# Redesigning an antibody Fv against SinR, round by round

The target is SinR, an HTH-type transcriptional regulator from Bacillota.

Target sequence: MSEFTLIVGKRIRKARKAKNLTLEELAERCGLHPAYIGQLERGVKNASLYTLEKIACALELSLTDLVGNSDIVTETAKTNIPADCRSIICTLPPQSHELVYELLKQIINLER

Starting antibody Fv, heavy chain (HC) and light chain (LC), each numbered sequentially: VH: QVQLQQPGAELVKPGASVKLSCKASGYLDDDDNIHWVKQRPGHGLEWIGEIDPDKGETNYNEKIQKKATLTADKSSSTAFMQLSSLTSEDSAVYYCARSDFYYTLDVWGAGTTVTVSS VL: DILLTQSPAILSVSPGERVSFSCRASQSINNVLHWYQQRTNGSPRLLIKYASTLVSGIPSRFSGSGSGTDFTLSINSVESEDIANYYCQQNYDLPFTFGSGTKLEIK

Predicted structure:
Amino acid sequence: MSEFTLIVGKRIRKARKAKNLTLEELAERCGLHPAYIGQLERGVKNASLYTLEKIACALELSLTDLVGNSDIVTETAKTNIPADCRSIICTLPPQSHELVYELLKQIINLER
Amino acid sequence: QVQLQQPGAELVKPGASVKLSCKASGYLDDDDNIHWVKQRPGHGLEWIGEIDPDKGETNYNEKIQKKATLTADKSSSTAFMQLSSLTSEDSAVYYCARSDFYYTLDVWGAGTTVTVSS
Amino acid sequence: DILLTQSPAILSVSPGERVSFSCRASQSINNVLHWYQQRTNGSPRLLIKYASTLVSGIPSRFSGSGSGTDFTLSINSVESEDIANYYCQQNYDLPFTFGSGTKLEIK
């Protein structure tokens, strides 16, 4: 079990409770079982990105709000700049991914 | 530092109800839940249920006869468990415990000994 | 319900010996297994979380291992203060359940 799974689960629970939804009500919105959402909230199961997107939609959040790196504290990962960059890119909407790619290409050209 | 305060003992008659308290001192995170655990001599530990003391949301052990009702009073930082229709099977020590970020029971009250005398 | 079976019911050892407590789950619970100590007339005390993570403030002579269905709590050199009942507990699935416990005695 990773600390990331615990953090995502905590975010799901906080968002659900902020909307005053029961597990049953969120499950109905997502087409998932309440027990499974309970396991996700406790961080004892991993969910696919597809599942997390359904939950985010039901909570009126973006996928980035659930899986974004802004509140994640990882003692061992903080020195890995390439992994940090990837995490930042993953928090962006798909439309922005091509923009990031173009910016990286410009940086490579400046190195010359 | 969180501490959980419980009264030491309750003596009750069969068929009556009792309301057990669990007062939290110190700071509870908005993620923290209060759990209730029953311990009869010779039967080990049995999870009764949990409550979110801020929002009032509960989960119960559905395998146990519906004896317990969990409530909380946010203003007094106190969780409550009401046990109804008591029988000798309900004589036990009842603990409250806090679950943390890791969803583990890391802080426990001293327990309330409930004795149901016939 | 996920049944946790602890064996043996009683362990009797001499001070300084190594002792191991067994907990077996009726289905895989990954590493979502926690260990508690309860001394006579005391409340349970969390020792190990997620099968193998030692809780802050717990002596390093305690360790845990296992995943899936088979889990072990170990004390590498038993001390007299370790006389207690030891329980495993899972929160993988509702309802949360505890094992029946193993009592540690010092001979």

Structures and outcomes here are all computed: a structure prediction model scores each interface, and no assay has tested any of them.

## Round 1: LC V32Y, Y92Q and D93E

The first round makes three light-chain changes together: V32Y in CDR-L1, and Y92Q and D93E in CDR-L3. The modelled interface deteriorates sharply, so the starting design remains the template. There, LC Val32 packs against SinR Val44, while LC Tyr92 covers SinR Val44 and Lys45 and its backbone hydrogen-bonds to Gln39 and Arg42. LC Asp93 only grazes Gln39 and Arg42. The triple variant has no pose reliable enough to read contacts from, so the cause stays open among the three.

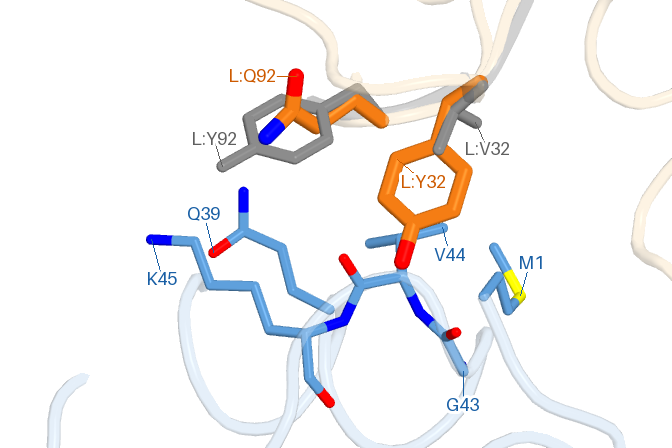
LC V32Y and Y92Q laid onto the earlier design's pose, near SinR Met1, Gln39, Gly43, Val44 and Lys45; old side chains are gray, new ones orange and target residues blue. Throughout, dashed lines are the polar contacts of just the one model drawn; a bond that most other predictions lack is treated as absent in the text.

## Round 2: HC N33D with LC L33V

This round pairs N33D in CDR-H1 with L33V in CDR-L1. Predicted binding is improved, and the pair becomes the new template. HC Asn33 has no steady contact with the target, whereas HC Asp33 forms a salt bridge with SinR Arg13. Light-chain residue 33 has no steady contact before or after. Elsewhere, HC Tyr103 now also packs on SinR Lys10 and hydrogen-bonds to the backbone of Glu41. The new pairing of opposite charges probably helps, though the two changes were never separated.

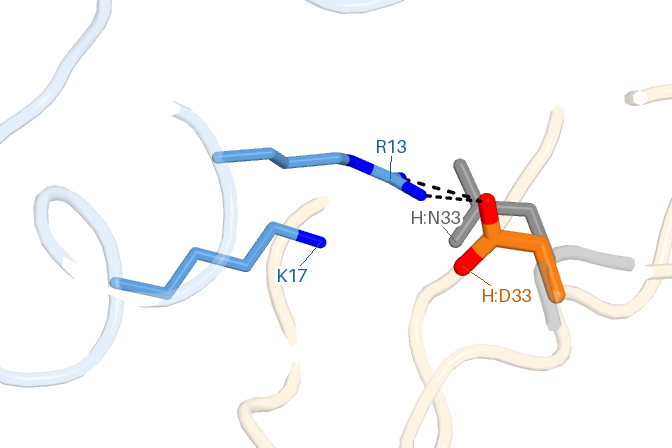
HC N33D near SinR Arg13 and Lys17.

## Round 3: LC Y50L with LC L94F

Here CDR-L2 takes Y50L and CDR-L3 takes L94F. The pair is predicted to diminish binding, and the template stands. Oddly, both new side chains gain contact: LC Leu50 packs on SinR Met1, where the template's Tyr50 has no steady partner, and LC Phe94 packs on SinR Arg42, which Leu94 hardly reaches. The contacts therefore don't explain the loss. They do show that extra touching is no guarantee of a better prediction.

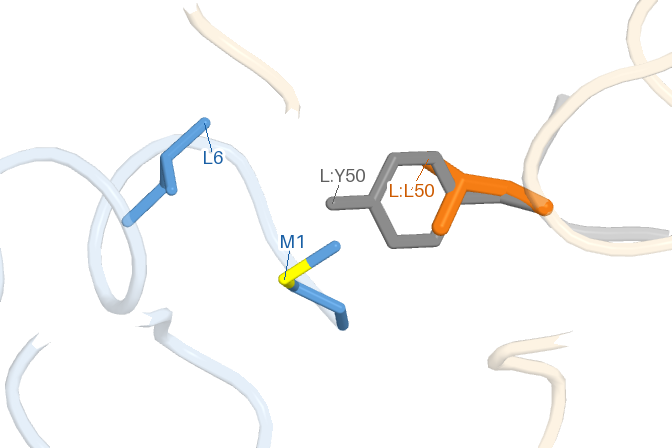
LC Y50L near SinR Met1 and Leu6.

## Round 4: LC N30E with LC Y92V

Next come N30E in CDR-L1 and Y92V in CDR-L3. Predicted binding is essentially unchanged, so the template is kept. LC Glu30 makes only faint contact with SinR Met1 and Val44, much as Asn30 does with Val44. LC Val92 gives up the tyrosine's packing on Val44 and Lys45 but keeps the backbone hydrogen bonds to Gln39 and Arg42. Meanwhile LC Asp93 picks up a hydrogen bond to Gln39. The retained and added hydrogen bonds may offset the lost packing.

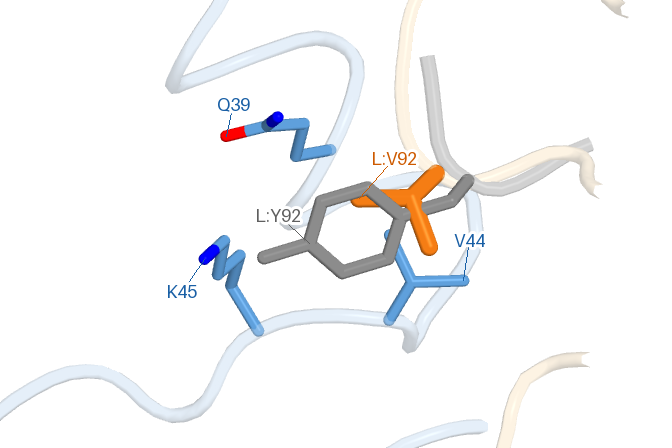
LC Y92V near SinR Gln39, Val44 and Lys45.

## Round 5: HC F101R with HC Y102S

Two neighbours in CDR-H3 change at once: F101R and Y102S. The modelled interface becomes far worse, and the template is unchanged. HC Phe101 packs on SinR Leu6 and Lys10, and HC Tyr102 also packs on Leu6. In their place, HC Arg101 just brushes Lys10 and HC Ser102 has no steady contact. HC Tyr103 loses its packing on Lys10 too, while HC Asp31 gains a salt bridge to that lysine. The likely problem is the loss of aromatic surface against Leu6, which one extra charge pair doesn't repay.

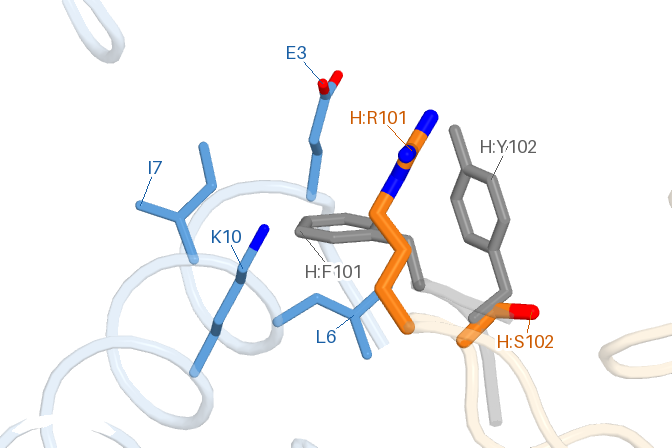
HC F101R and Y102S near SinR Glu3, Leu6, Ile7 and Lys10.

## Round 6: HC Y103W with LC Y92F

This round combines Y103W in CDR-H3 with Y92F in CDR-L3. The pair is predicted to boost binding and becomes the new template. HC Tyr103 packs on SinR Leu6, Lys10 and Arg42 and hydrogen-bonds to the backbone of Glu41. HC Trp103 drops that bond and the Leu6 contact, but packs on Lys10, Arg13 and Arg42. LC Phe92 keeps every listed contact of the tyrosine, and HC Asp52 no longer packs on Lys17. Tryptophan's larger aromatic surface over the basic side chains is a plausible source of the gain.

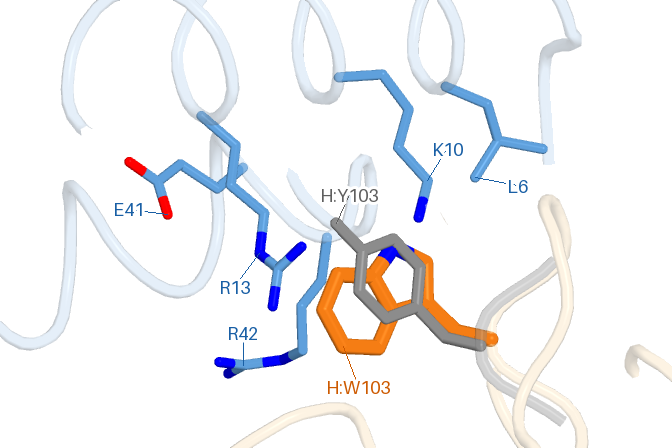
HC Y103W near SinR Leu6, Lys10, Arg13, Glu41 and Arg42.

## Round 7: LC F92H with LC D93N

CDR-L3 now receives F92H and D93N. The prediction hardly moves, and the template stays. LC His92 preserves the backbone hydrogen bonds to SinR Gln39 and Arg42 and the packing on Val44, losing only the packing on Lys45. LC Asp93 lightly touches Ala35, Gln39 and Arg42, while Asn93 forms a hydrogen bond to Gln39. The small loss and small gain may simply balance.

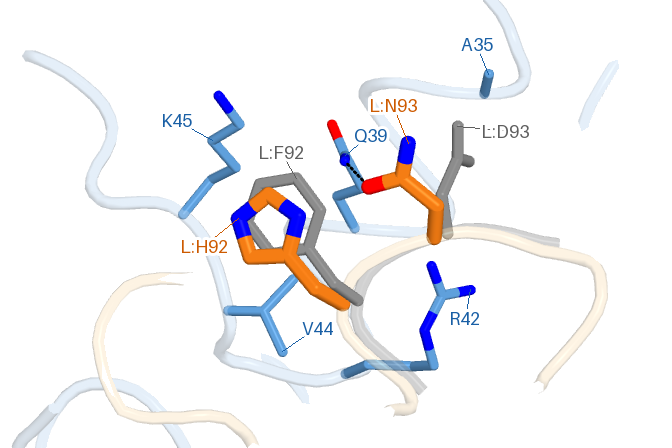
LC F92H and D93N near SinR Ala35, Gln39, Arg42, Val44 and Lys45.

## Round 8: LC N31F with LC F92Q

The light chain takes N31F in CDR-L1 and F92Q in CDR-L3. Predicted binding is reduced, so neither change is carried forward. LC Phe31 packs on SinR Met1, which Asn31 only grazes. LC Gln92, however, loses the packing on Val44 and Lys45 and the backbone hydrogen bond to Gln39, keeping only the one to Arg42. LC Asp93 gains a hydrogen bond to Gln39. A polar glutamine is probably a poor substitute for a hydrophobic ring beside Val44.

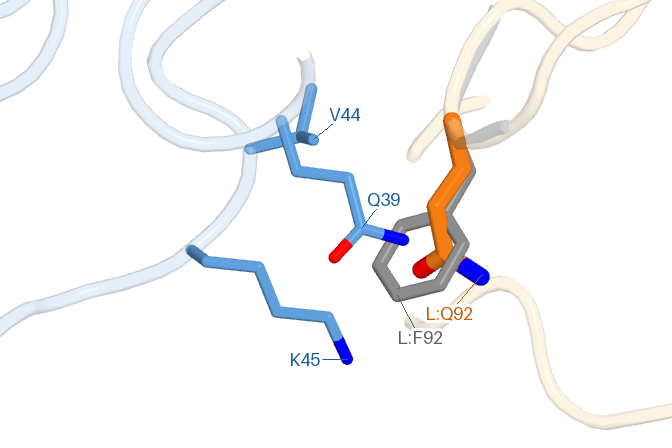
LC F92Q near SinR Gln39, Val44 and Lys45.

## Round 9: HC F101H with LC F92Y

F101H in CDR-H3 is joined by F92Y in CDR-L3, which restores the original tyrosine. The modelled interface deteriorates, and the template holds. HC His101 still packs on SinR Leu6 and Lys10 and adds a hydrogen bond to Glu3, but loses Ile7. HC Tyr102 gives up its own hydrogen bond to Glu3, and HC Asp31 gains a salt bridge with Lys10. LC Tyr92 has the same listed contacts as Phe92. Histidine's smaller, more polar ring may suit Leu6 and Ile7 less well.

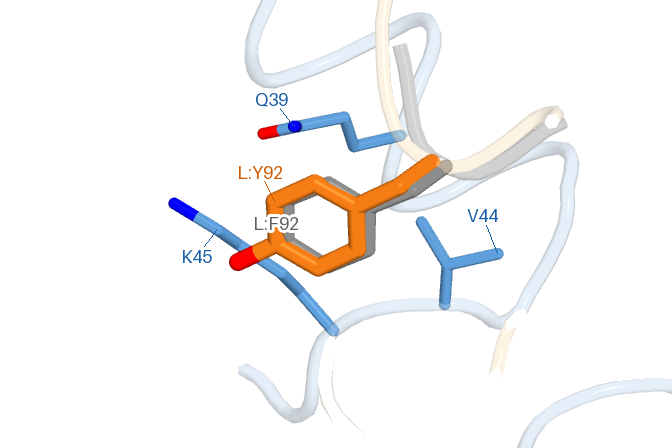
LC F92Y near SinR Gln39, Val44 and Lys45.

## Round 10: LC N31L with LC V32Y

Two adjacent CDR-L1 residues change: N31L and V32Y. Binding is predicted to be much weaker, and the template remains. LC Leu31 touches SinR Met1 as faintly as Asn31 does. LC Tyr32 packs on Gly43 and Val44 and hydrogen-bonds to the backbone of Gly43, more contact than Val32 makes. The cost appears in CDR-L3: LC Asn91 loses its backbone hydrogen bond to Arg42, and LC Phe92 loses its backbone bond to Gln39 and its packing on Lys45. New contacts from HC Asp52 to Lys17 and LC Asp93 to Arg42 don't compensate. The bulkier tyrosine may be displacing that loop.

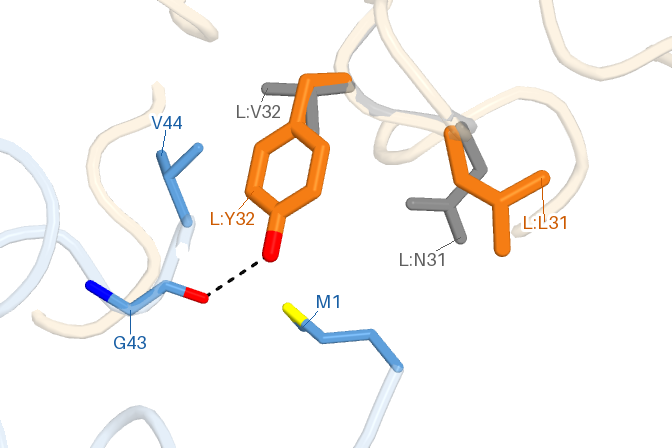
LC N31L and V32Y, with the old binder laid onto the new pose, near SinR Met1, Gly43 and Val44.

## Round 11: HC W103D with LC N30Y

This round places W103D in CDR-H3 and N30Y in CDR-L1. The modelled interface collapses, so the template is retained. HC Trp103 packs on SinR Lys10, Arg13 and Arg42, while LC Asn30 only skims Val44. No trustworthy pose emerges for the variant, so its contacts can't be compared. An acid might seem welcome among three basic residues, but aspartate can't replace tryptophan's broad aromatic surface, which is the likelier reason for the drop.

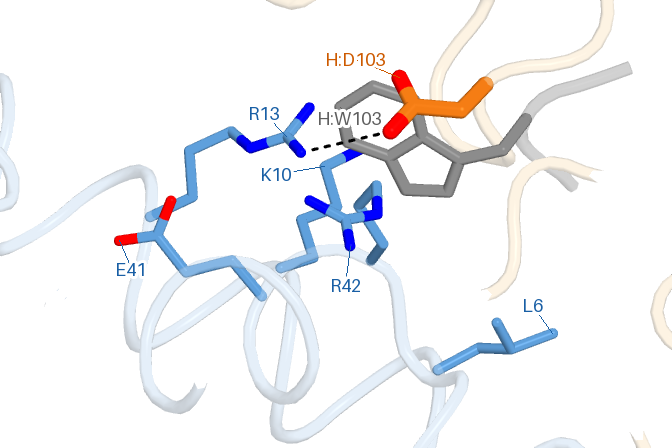
HC W103D near SinR Leu6, Lys10, Arg13, Glu41 and Arg42.

## Round 12: LC F92K with LC L94I

CDR-L3 is changed at two positions, F92K and L94I. The pair is predicted to weaken binding, and the template stays put. LC Lys92 keeps the backbone hydrogen bonds to SinR Gln39 and Arg42 and the packing on Val44, but sets a positive charge close to Lys45. LC Ile94 touches Arg42 as lightly as Leu94 does. New hydrogen bonds, from the HC Asp31 backbone to Arg13 and from LC Asp93 to Gln39, don't rescue the prediction. Repulsion between the two lysines is a reasonable suspect.

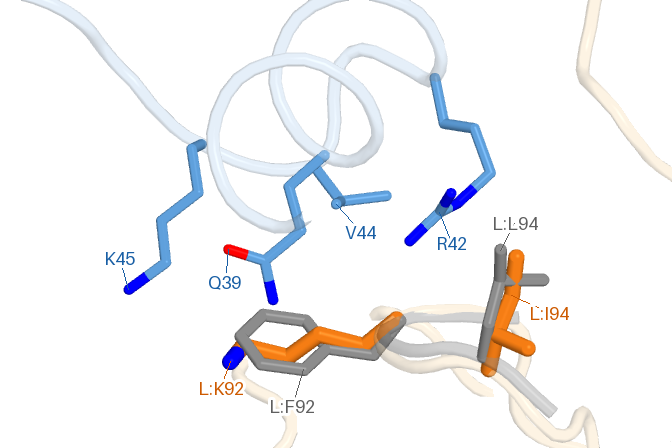
LC F92K and L94I near SinR Gln39, Arg42, Val44 and Lys45.

## Round 13: HC D30Q with LC N30I

Residue 30 changes in both chains: D30Q in CDR-H1 and N30I in CDR-L1. Predicted binding is reduced, and the template is kept. The contacts barely differ. HC Gln30 grazes SinR Lys14 just as Asp30 does, LC Ile30 grazes Val44 just as Asn30 does, and HC Asp52 even regains packing on Lys17. One possible reason is the loss of a negative charge near Lys14, but the contacts alone don't settle it.

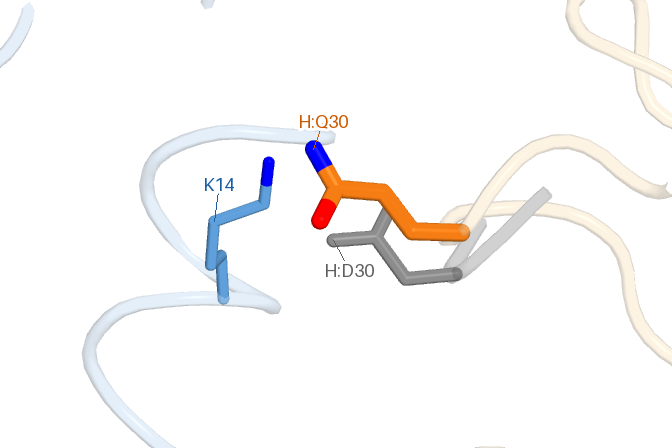
HC D30Q near SinR Lys14.

## Round 14: HC D100N with LC N31D and D93G

Three changes arrive together: D100N in CDR-H3, N31D in CDR-L1 and D93G in CDR-L3. The modelled interface improves, and the trio becomes the new template. The clearest difference is at LC Asp31, which packs on SinR Met1 and hydrogen-bonds to its backbone, where Asn31 made only slight contact. HC Tyr102 now packs on Met1 as well. HC Asn100 touches Lys10 as weakly as Asp100 did, and LC Gly93 retains only a faint touch on Arg42. The firmer hold on Met1 may drive the gain, but no variant isolates it.

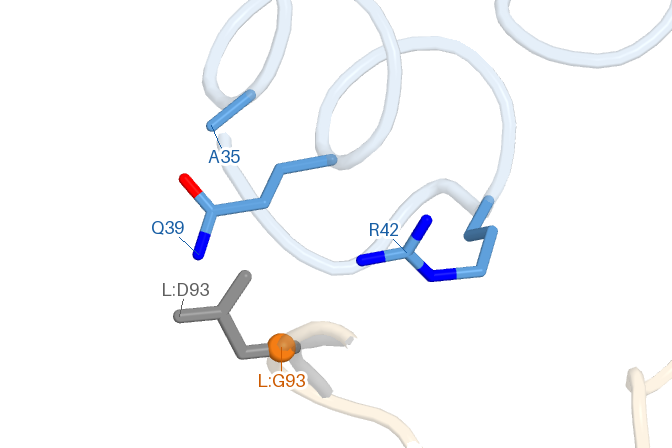
LC D93G near SinR Ala35, Gln39 and Arg42.

## Round 15: HC N100Y with LC N91R

The last round tries N100Y in CDR-H3 and N91R in CDR-L3. Predicted binding falls steeply, and the template from round 14 stands. HC Asn100 lightly touches SinR Lys10, and the backbone of LC Asn91 hydrogen-bonds to Arg42. The variant yields no dependable pose, so neither new side chain can be placed. Bringing an arginine towards Arg42 could add like-charge repulsion, but a bulky tyrosine at HC 100 may be equally to blame.

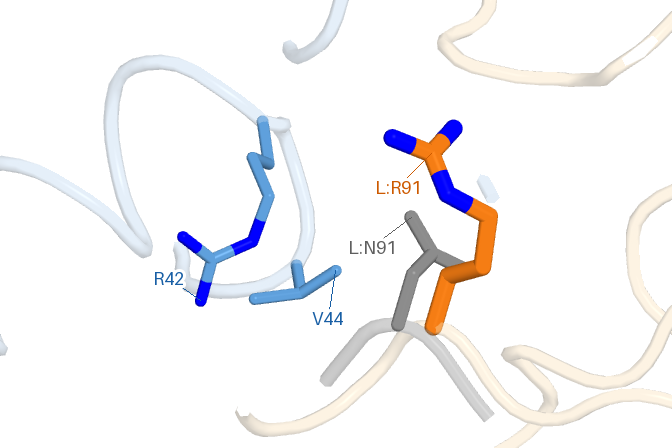
LC N91R near SinR Arg42 and Val44.

## The final design

The best design overall is the round 14 template, whose modelled interface is far better than the starting one. It carries HC N33D, D100N and Y103W, and LC N31D, L33V, Y92F and D93G.

Final design: VH: QVQLQQPGAELVKPGASVKLSCKASGYLDDDDDIHWVKQRPGHGLEWIGEIDPDKGETNYNEKIQKKATLTADKSSSTAFMQLSSLTSEDSAVYYCARSNFYWTLDVWGAGTTVTVSS VL: DILLTQSPAILSVSPGERVSFSCRASQSINDVVHWYQQRTNGSPRLLIKYASTLVSGIPSRFSGSGSGTDFTLSINSVESEDIANYYCQQNFGLPFTFGSGTKLEIK

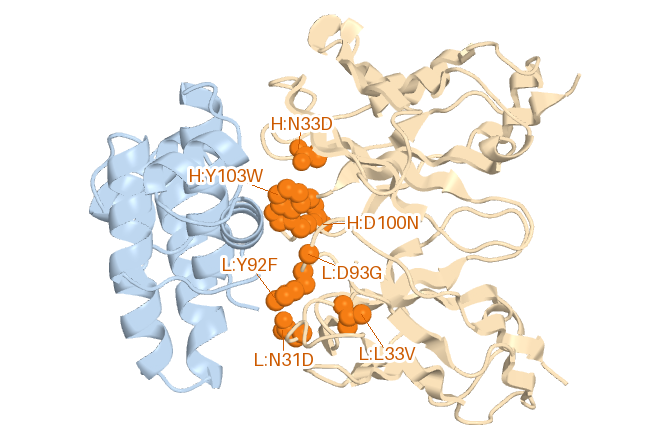
The whole final complex, with SinR in pale blue, the binder in pale orange and the side chains that differ from the start as orange spheres.

## What SinR wants from a binder

The predictions favor acidic side chains facing SinR's basic helical surface. In the final model, HC Asp33 pairs with Arg13, HC Asp52 with Lys17, and HC Glu57 with Arg16 and Lys17. Only position 33 of these was varied, and it changed alongside a residue without steady contact.

CDR-H3 needs aromatic side chains. HC Phe101 sits on Leu6, Ile7 and Lys10, and both arginine and histidine there came with losses. HC Tyr102 reaches Met1, Glu3 and Leu6. Tryptophan at 103 covers Lys10, Arg13 and Arg42, and aspartate looks like a poor replacement. At HC 100, asparagine appears in the best design, while tyrosine appeared in a failed pair.

On the light chain, position 92 favors a hydrophobic or aromatic residue near Val44 and Lys45. Phenylalanine, tyrosine, histidine and valine all look workable, while both glutamine variants and the lysine variant scored worse. Small Val32 seems preferable to tyrosine, which appeared in two large losses, and Asp31 is promising for gripping Met1. Asn91 is best left alone, since its backbone bonds to Arg42 and the one substitution tried there went badly.

The main things to avoid are added positive charge near SinR's lysines and arginines, and loss of aromatic surface in CDR-H3. Because every round combined changes, these remain leanings rather than proven rules for single residues.